# Designing a minibinder against ribosomal protein uS7

The target is small ribosomal subunit protein uS7.

Target sequence: MAKKFTASASKLKEDGKYGSKLVSKFINCLMYDGKKSSAEKVFYGAMDIIASRIKDTQPLEVFETAINNVKPMLEVRSKRVGGASYQVPMQVRPKRQQSLAFRWILNAVRSKKGRPTAQLLAAEFMDAFKQEGAAMTMRENVHRMAEANKAFAHFAW

Starting binder sequence: DLIKIFQILLDLFEELMKNPKNPEEKERILRKFEKAIEEFRKELKKHKRKGGEDDYLYEEMLDFFEQMIKKAR

The two are predicted to dock like this:
Amino acid sequence: MAKKFTASASKLKEDGKYGSKLVSKFINCLMYDGKKSSAEKVFYGAMDIIASRIKDTQPLEVFETAINNVKPMLEVRSKRVGGASYQVPMQVRPKRQQSLAFRWILNAVRSKKGRPTAQLLAAEFMDAFKQEGAAMTMRENVHRMAEANKAFAHFAW
Amino acid sequence: DLIKIFQILLDLFEELMKNPKNPEEKERILRKFEKAIEEFRKELKKHKRKGGEDDYLYEEMLDFFEQMIKKAR
């Protein structure tokens, strides 16, 4: 006799202010020790700062564009062949592109001190929106590393 | 920090890929590269003690640049 079970789909709720699942996912990555209300305060505070600084673009659009700009297309991955490790350039899948973009923005914010986190986060979003800042620099470096791997494989020394 | 040293290593790599003809200039670039690798290694140790999520990427970068230095020498 076959059992008929349908697994419930896992649901990520939209955030309460912008109605965005992307915002909700970023807030989850920002969160420490399950303190969602603290992460929400930081994120929405950053969005308010963006709203005050960029008048011609909605803060949600600034955020979405910033994430898109940081997403890497190429990265170097290790591949094991015969017990040896090789570094090969590979295209980055969409889910990982987003995860890396979130990580690099948060790393840039968390590495800085002396300012409120909301201000640091807003600055990083606005920089990434303009294709500048630490997260964009990391994206550039990762792409350059992938190109270096391709060039080195063919270079005669 | 690691990101800035990473950029320096990539800049130096790109200079070496131009295959400089002057042996003194090539040696100068190689010495800068070796120094930057040591700085990167030191900063990576600090970064690993903090539990950074990108440690695998930085470890692979270090391995790549060390292999390249060996081959260029």

All structures and binding effects described here were computed, not measured.

1. Changing the binder's Leu10 to Phe, Glu53 to Phe and Asp54 to Glu was predicted to weaken binding. In the binder's loop, Phe53 rested against the target's Arg103, but Glu54 lost the salt bridge that Asp54 had made with that arginine. In the first helix, Phe10 lost leucine's contact with the target's Asn141, and the binder's Ile3 and Gln7 came away from the target's Thr137. Either region could have been responsible.

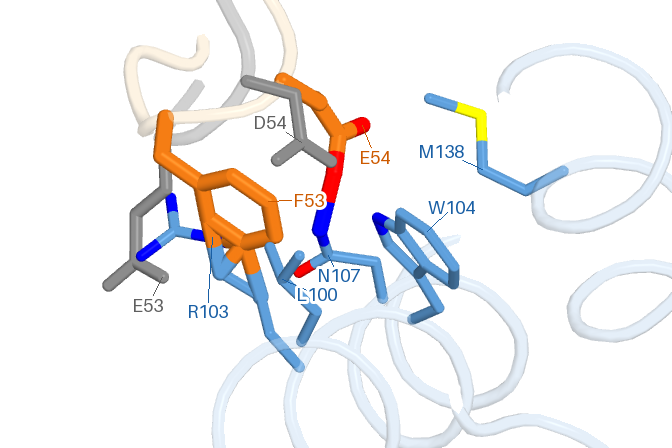
Asp54 to Glu and Glu53 to Phe near the target's Arg103 and Asn107, with old side chains in gray, new ones in orange and target residues in blue. Dashes in these pictures mark polar contacts in a single prediction; the text counts only contacts that most of the models share.

2. Asp54 to Trp, Met68 to Ile and Lys71 to Ile together were predicted to be highly damaging. No reliable bound structure emerged. Tryptophan could not replace the charge that Asp54 had offered the target's Arg103, and the shorter, branched isoleucines may have fitted poorly where the third helix had met the target's Phe152 and Trp157.

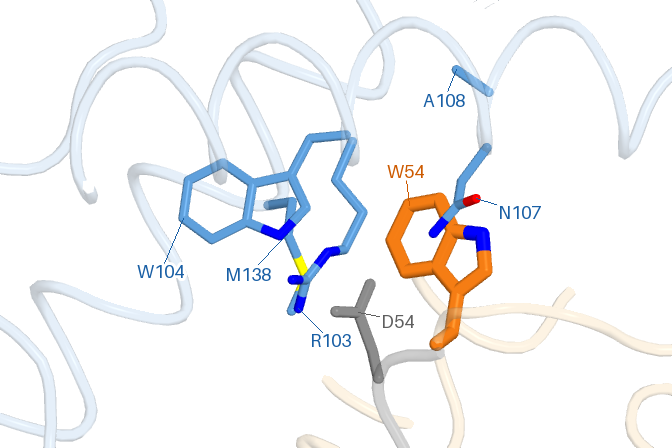
Asp54 to Trp, with the target's Arg103, Trp104 and Asn107.

3. With Gln7 to Asn alone, predicted binding was reduced. Glutamine had lain against the target's Thr137, whereas asparagine, one carbon shorter, only grazed the target's Asn141 and Arg144. The binder's Ile3 and Leu10 also lost interactions with that target helix, and new contacts with the target's Trp157 did not compensate. Reach seemed to matter here.

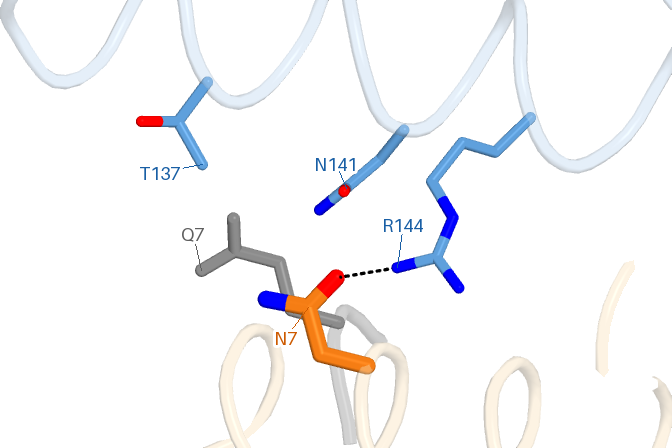
Gln7 to Asn, with the target's Thr137, Asn141 and Arg144.

4. Glu60 to Lys, in the binder's third helix, was predicted to weaken binding. The backbone hydrogen bond to the target's Gln87 survived, but the hydrogen bond to the target's Ser78 disappeared. Lysine cannot accept a hydrogen bond as a carboxylate does, and its positive charge probably suited this arginine-rich surface poorly.

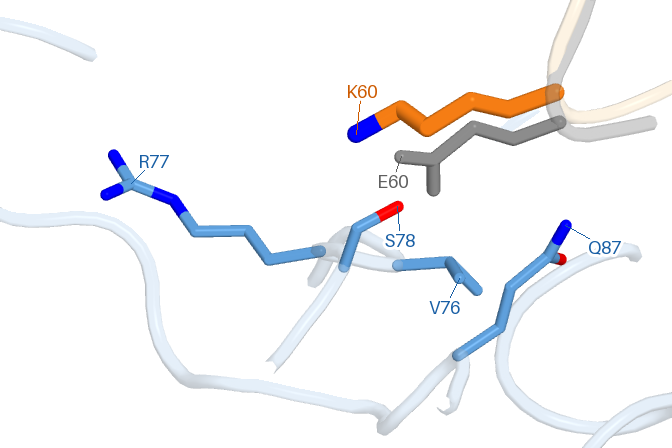
Glu60 to Lys, with the target's Arg77, Ser78 and Gln87.

5. Glu53 to Thr, Tyr56 to Glu and Lys71 to Gln were predicted to strengthen binding. Glu53 had only brushed the target's Arg103, while threonine hydrogen-bonded to the target's Asn107. Glu56 gave up tyrosine's hydrogen bond to the target's Arg96, and Gln71 kept contact with the target's Phe152 but not Trp157. The new loop bond was a plausible source of the gain, though it was not tested alone. This became the best design so far.

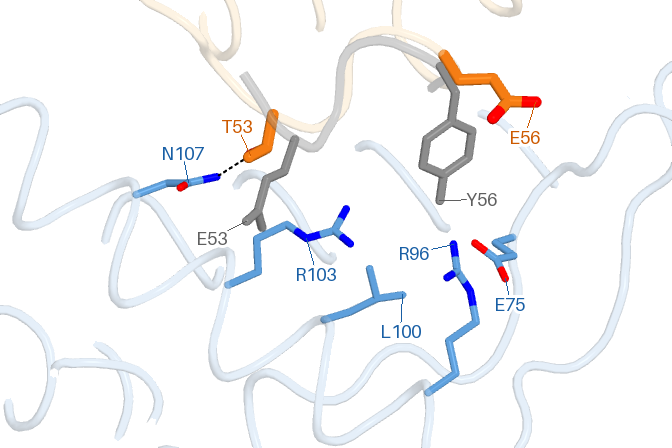
Glu53 to Thr and Tyr56 to Glu, with the target's Arg96, Arg103 and Asn107.

6. Predicted binding fell sharply with Gln7 to Asn, Leu10 to Met, Leu57 to Glu and Met68 to Arg. The model could not place this binder with confidence. Asn7 had already been unfavorable alone, and Arg68 put a charge where methionine had met the target's aromatic Phe152 and Trp157, but the four effects could not be separated.

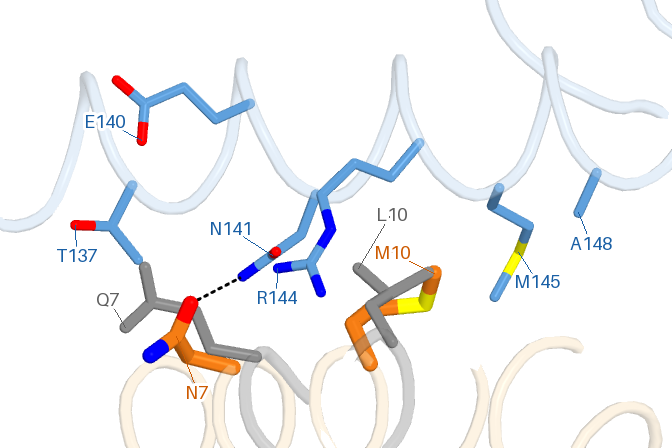
Leu10 to Met and Gln7 to Asn, with the target's Thr137, Asn141, Arg144 and Met145.

7. Leu12 to Ile, Met17 to Ile, Asp54 to Met and Glu60 to Trp were predicted to weaken binding greatly. Ile12 stayed out of the interface, Ile17 reached more of the target around Ala148 and Ala151, and Trp60 spread across the target's Val76, Arg77, Gln87 and Met145. However, Met54 lost the salt bridge to the target's Arg103 and the hydrogen bond to its Trp104, and the binder's Ile3 lost its bond to the target's Asn141. Added nonpolar contact apparently could not make up for these losses.

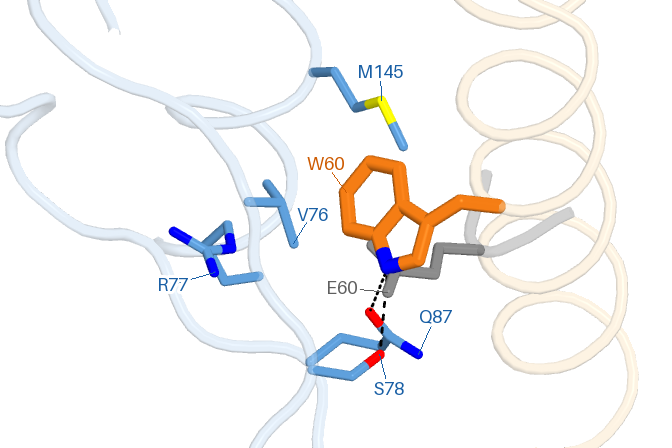
Glu60 to Trp, with the target's Val76, Arg77, Ser78, Gln87 and Met145.

8. Asp54 to Phe by itself was predicted to be highly damaging. It left no dependable model of the complex. With only one change, this was the clearest sign that the binder relied on Asp54, probably because its carboxylate paired with the target's Arg103 and hydrogen-bonded to the target's Trp104.

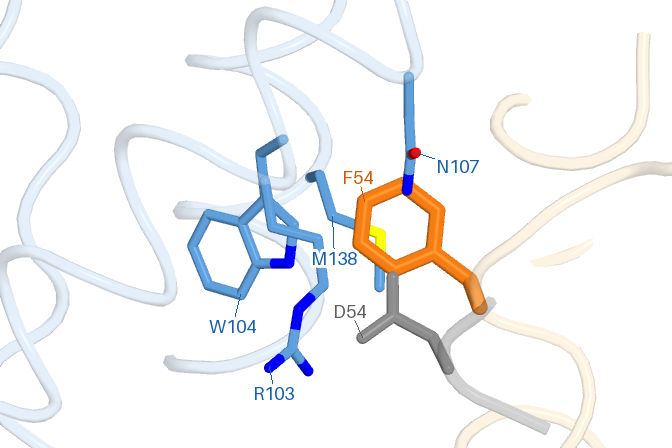
Asp54 to Phe, with the target's Arg103, Trp104 and Met138.

9. Ile3 to Gln, Asp54 to Phe, Leu57 to Glu and Gln67 to Ser were predicted to be advantageous. The binder shifted on the target, and Phe54 settled among the target's Trp104, Asn107, Ala108, Ala134 and Met138. Glu57, replacing a leucine that had made little contact, formed a salt bridge with the target's Arg103. Gln3 hydrogen-bonded to the target's Asn141, and Ser67 met the target's Gln87. The likeliest reading was that Glu57 took over the job of Asp54, freeing position 54 for the ring that had been damaging alone. All four changes were carried forward in the new best design so far.

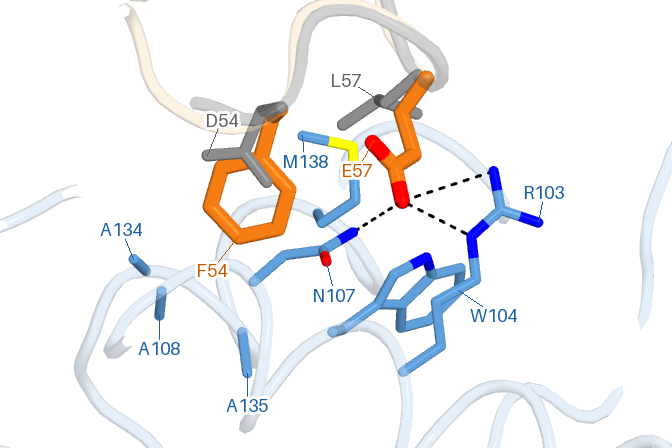
Asp54 to Phe and Leu57 to Glu near the target's Arg103, Trp104 and Met138, with the old binder laid onto the new pose.

10. Glu57 to Asn was predicted to weaken binding greatly. Asparagine still hydrogen-bonded to the target's Arg103 and touched its Met138, but the salt bridge and the contacts with the target's Trp104 and Asn107 were gone. With Phe at position 54, the binder appeared to need glutamate's charge, its length or both at position 57.

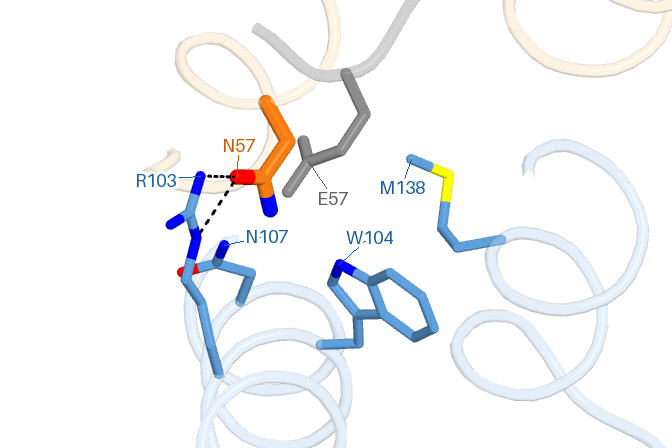
Glu57 to Asn, with the target's Arg103, Trp104, Asn107 and Met138.

11. Phe6 to Leu, Phe54 to Val and Glu60 to Asp brought a large drop in predicted binding. Leu6 still touched the target's Asn141, but Val54 had no lasting contact, probably being too small to fill the ring's place. Asp60 lay by the target's Arg77 and Ser78, without the salt bridge that Glu60 had by then formed with the target's Arg103. The binder shifted, and its Gln3 and Gln7 lost their hydrogen bonds to the target's Asn141.

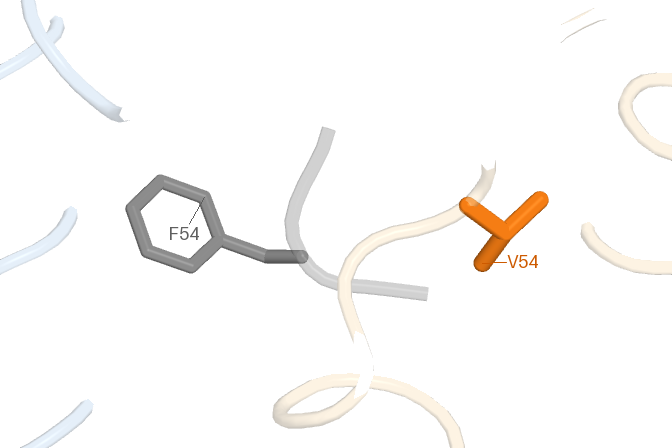
Phe54 to Val, with the old binder laid onto the new pose and no target residue near enough to draw.

12. With Glu56 to Tyr and Phe64 to Tyr, predicted binding was reduced. Glu56 had gained a salt bridge to the target's Arg103 in the pose adopted in design 9, and restoring the original tyrosine removed it. Tyr64 stayed against the target's Val76, Gln87 and Met145 and added a hydrogen bond to its Asn149. The lost charge pair was the more obvious cost, although partly burying a hydroxyl may also have contributed.

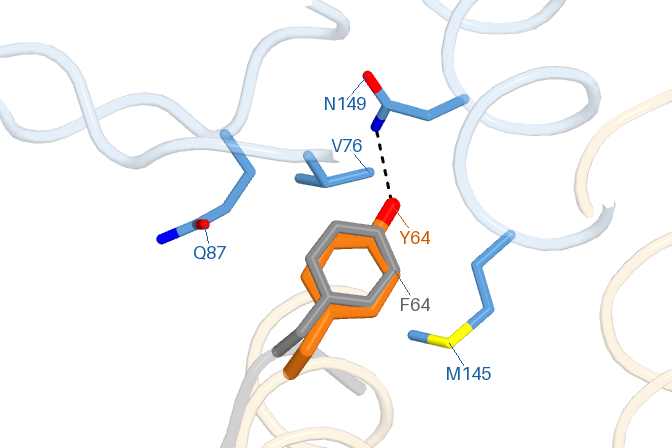
Phe64 to Tyr, with the target's Val76, Gln87, Met145 and Asn149.

13. Gln3 to Glu, Leu10 to Lys, Phe64 to Tyr and Met68 to His were predicted to be severely damaging. No convincing complex was found. Every change added polarity or charge at a contact position. Lys10 was a natural suspect, since it placed a positive charge where leucine had lain against the target's Arg144 and Met145.

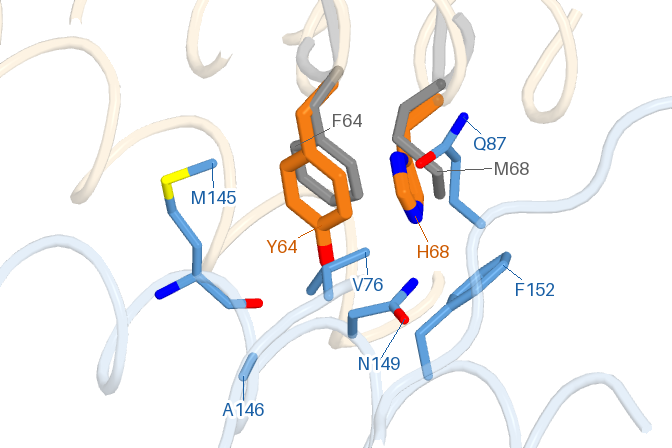
Phe64 to Tyr and Met68 to His near the target's Gln87, Met145 and Phe152, with the variant laid onto the earlier design's pose.

14. Predicted binding was greatly reduced by Phe13 to Lys, Glu14 to Arg, Phe64 to Tyr and Phe65 to His. The binder's position was left uncertain. All three phenylalanines had touched the target's Met145, so their replacements probably spoiled a nonpolar patch. Arg14 also put a like charge where glutamate had formed a salt bridge with the target's Arg144.

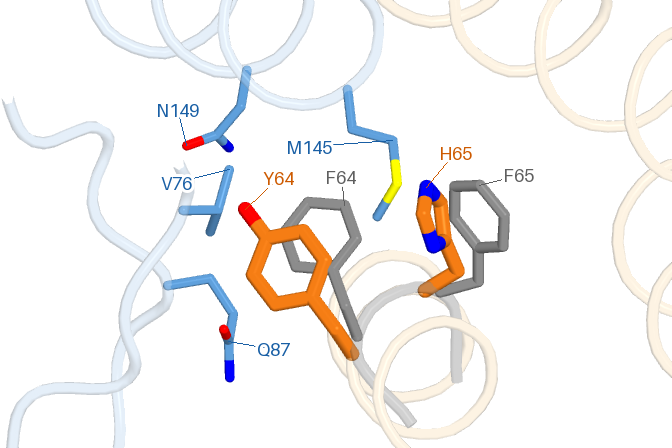
Phe64 to Tyr and Phe65 to His near the target's Met145 and Asn149, with the variant laid onto the earlier design's pose.

15. Glu56 to Met, Glu60 to Arg and Gln71 to Arg were predicted to weaken binding severely. The model offered no trustworthy bound arrangement. Gln71 had only skimmed the target's strand around Gln87, but both glutamates had formed salt bridges with the target's Arg103. Removing them while adding positive charge probably worked against that basic patch.

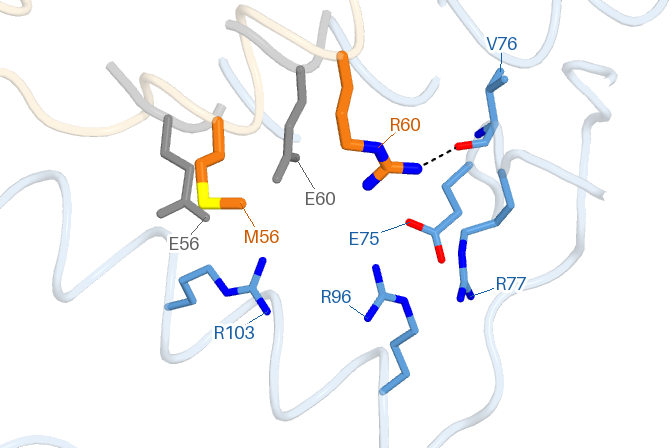
Glu60 to Arg and Glu56 to Met, with the target's Arg77, Arg96 and Arg103.

16. Pro20 to Met, in the loop after the binder's first helix, was predicted to strengthen binding. Neither residue made lasting contact with the target. Nearby, the binder's Phe13 gained contact with the target's Phe152, and Met17 with the target's Ala151 and Phe155, while some first-helix contacts with the target's Asn141 and Met145 were lost. Removing a rigid proline may have let the helix settle differently, but the contacts did not clearly explain the gain. This became the best design so far.

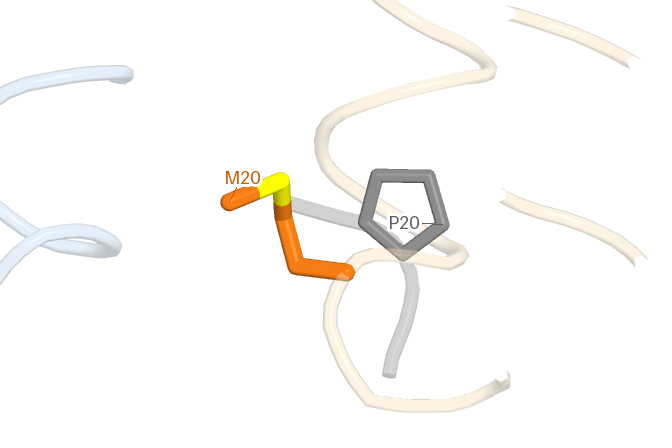
Pro20 to Met, with no target residue near enough to draw.

17. With Leu10 to Met and Met17 to Ile, predicted binding was improved. Leu10 had been touching only the target's Arg144, and the longer, flexible methionine also reached its Met145. Ile17 added the target's Ala148 to the contacts with Ala151, Phe152 and Phe155, and the binder's Met20 and Ala72 now met the target's Phe152. Closer nonpolar packing probably helped. Both changes were kept, although each had earlier appeared in a group predicted to be highly damaging.

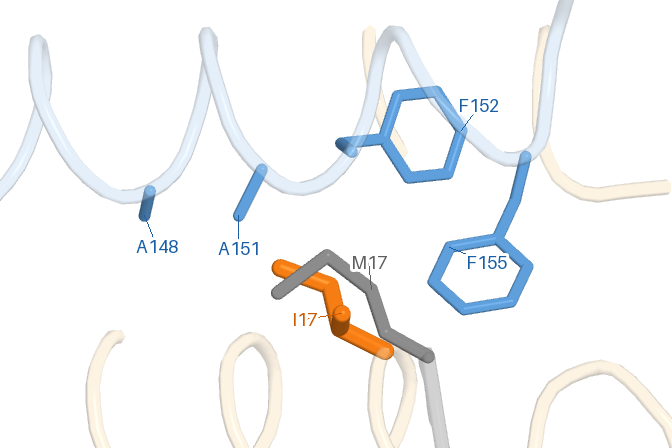
Met17 to Ile, with the target's Ala148, Ala151, Phe152 and Phe155.

18. Phe54 to Tyr was predicted to be tolerated, with binding about unchanged. The ring kept its place among the target's Trp104, Asn107, Ala108 and Met138, and tyrosine added hydrogen bonding to the target's backbone. That may only have repaid the cost of taking the hydroxyl out of water. Phe54 was retained.

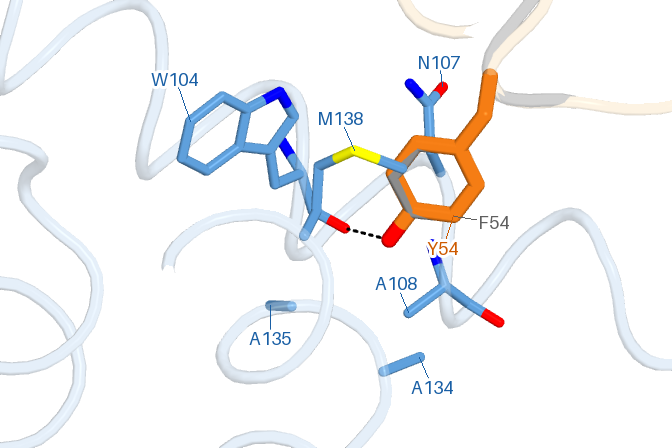
Phe54 to Tyr, with the target's Trp104, Asn107, Ala108 and Met138.

19. Gln3 to Asn left predicted binding essentially unchanged. The shorter amide kept the hydrogen bond to the target's Asn141 but lost contact with its Thr137, which suggested that this contact added little. Gln3 stayed.

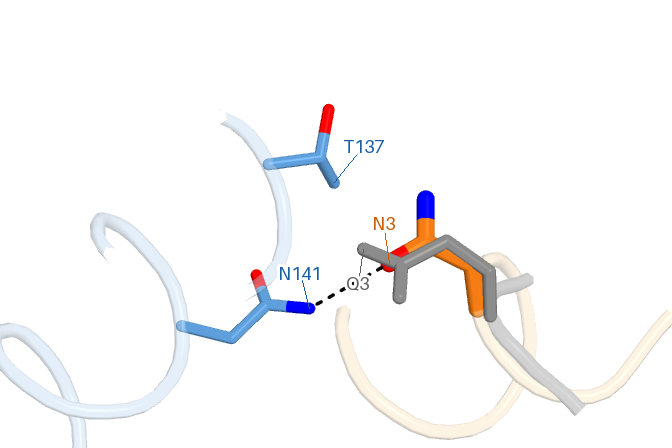
Gln3 to Asn, with the target's Thr137 and Asn141.

Design 17 was the best overall. It combined the changes from designs 5, 9, 16 and 17, had a confidently modelled interface, and was predicted to bind far better than the starting binder.

Final binder sequence: DLQKIFQILMDLFEELIKNMKNPEEKERILRKFEKAIEEFRKELKKHKRKGGTFDEEYEEMLDFFESMIKQAR

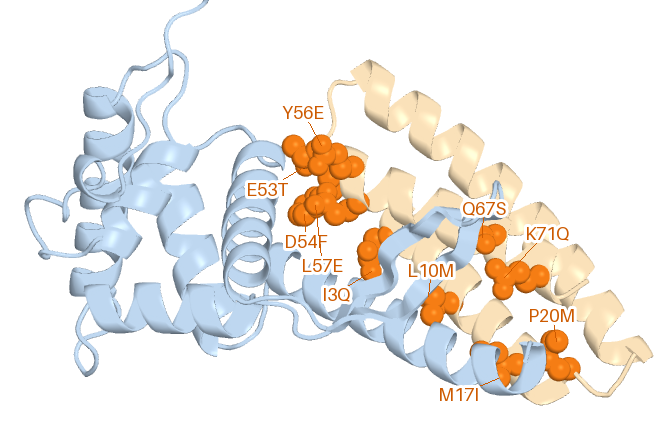
The whole final complex, with the target in pale blue, the binder in pale orange and side chains that differ from the start as orange spheres.

Against uS7, the predictions favored acidic side chains facing the target's arginines. The binder's Glu56 and Glu57 paired with the target's Arg103, and Asp11 and Glu14 with the target's Arg144. Glu57 had the strongest support from a single change. Glutamate was also preferred at binder position 60, although it made no steady contact in the final model. At position 54, Phe or Tyr suited the site by the target's Trp104 and Met138, but a ring was favored only in designs that also carried Glu57.

The predictions also favored a nonpolar face along the target helix running from Met138 to Phe155, supplied by the binder's Phe6, Met10, Phe13, Ile17, Met61, Phe64 and Met68, with Met preferred over Pro at position 20. Neutral polar residues suited the edges: Gln or Asn at binder position 3 for the target's Asn141, Gln7 for its Arg144, and Thr53 for its Asn107.

The changes to avoid, according to the predictions, were removing an acid near the target's Arg103 without supplying another, placing a positive charge at binder position 60, and shortening Gln7. Shrinking Phe54 and putting polar or charged groups into the nonpolar face also looked unfavorable, though those were only tested alongside other changes.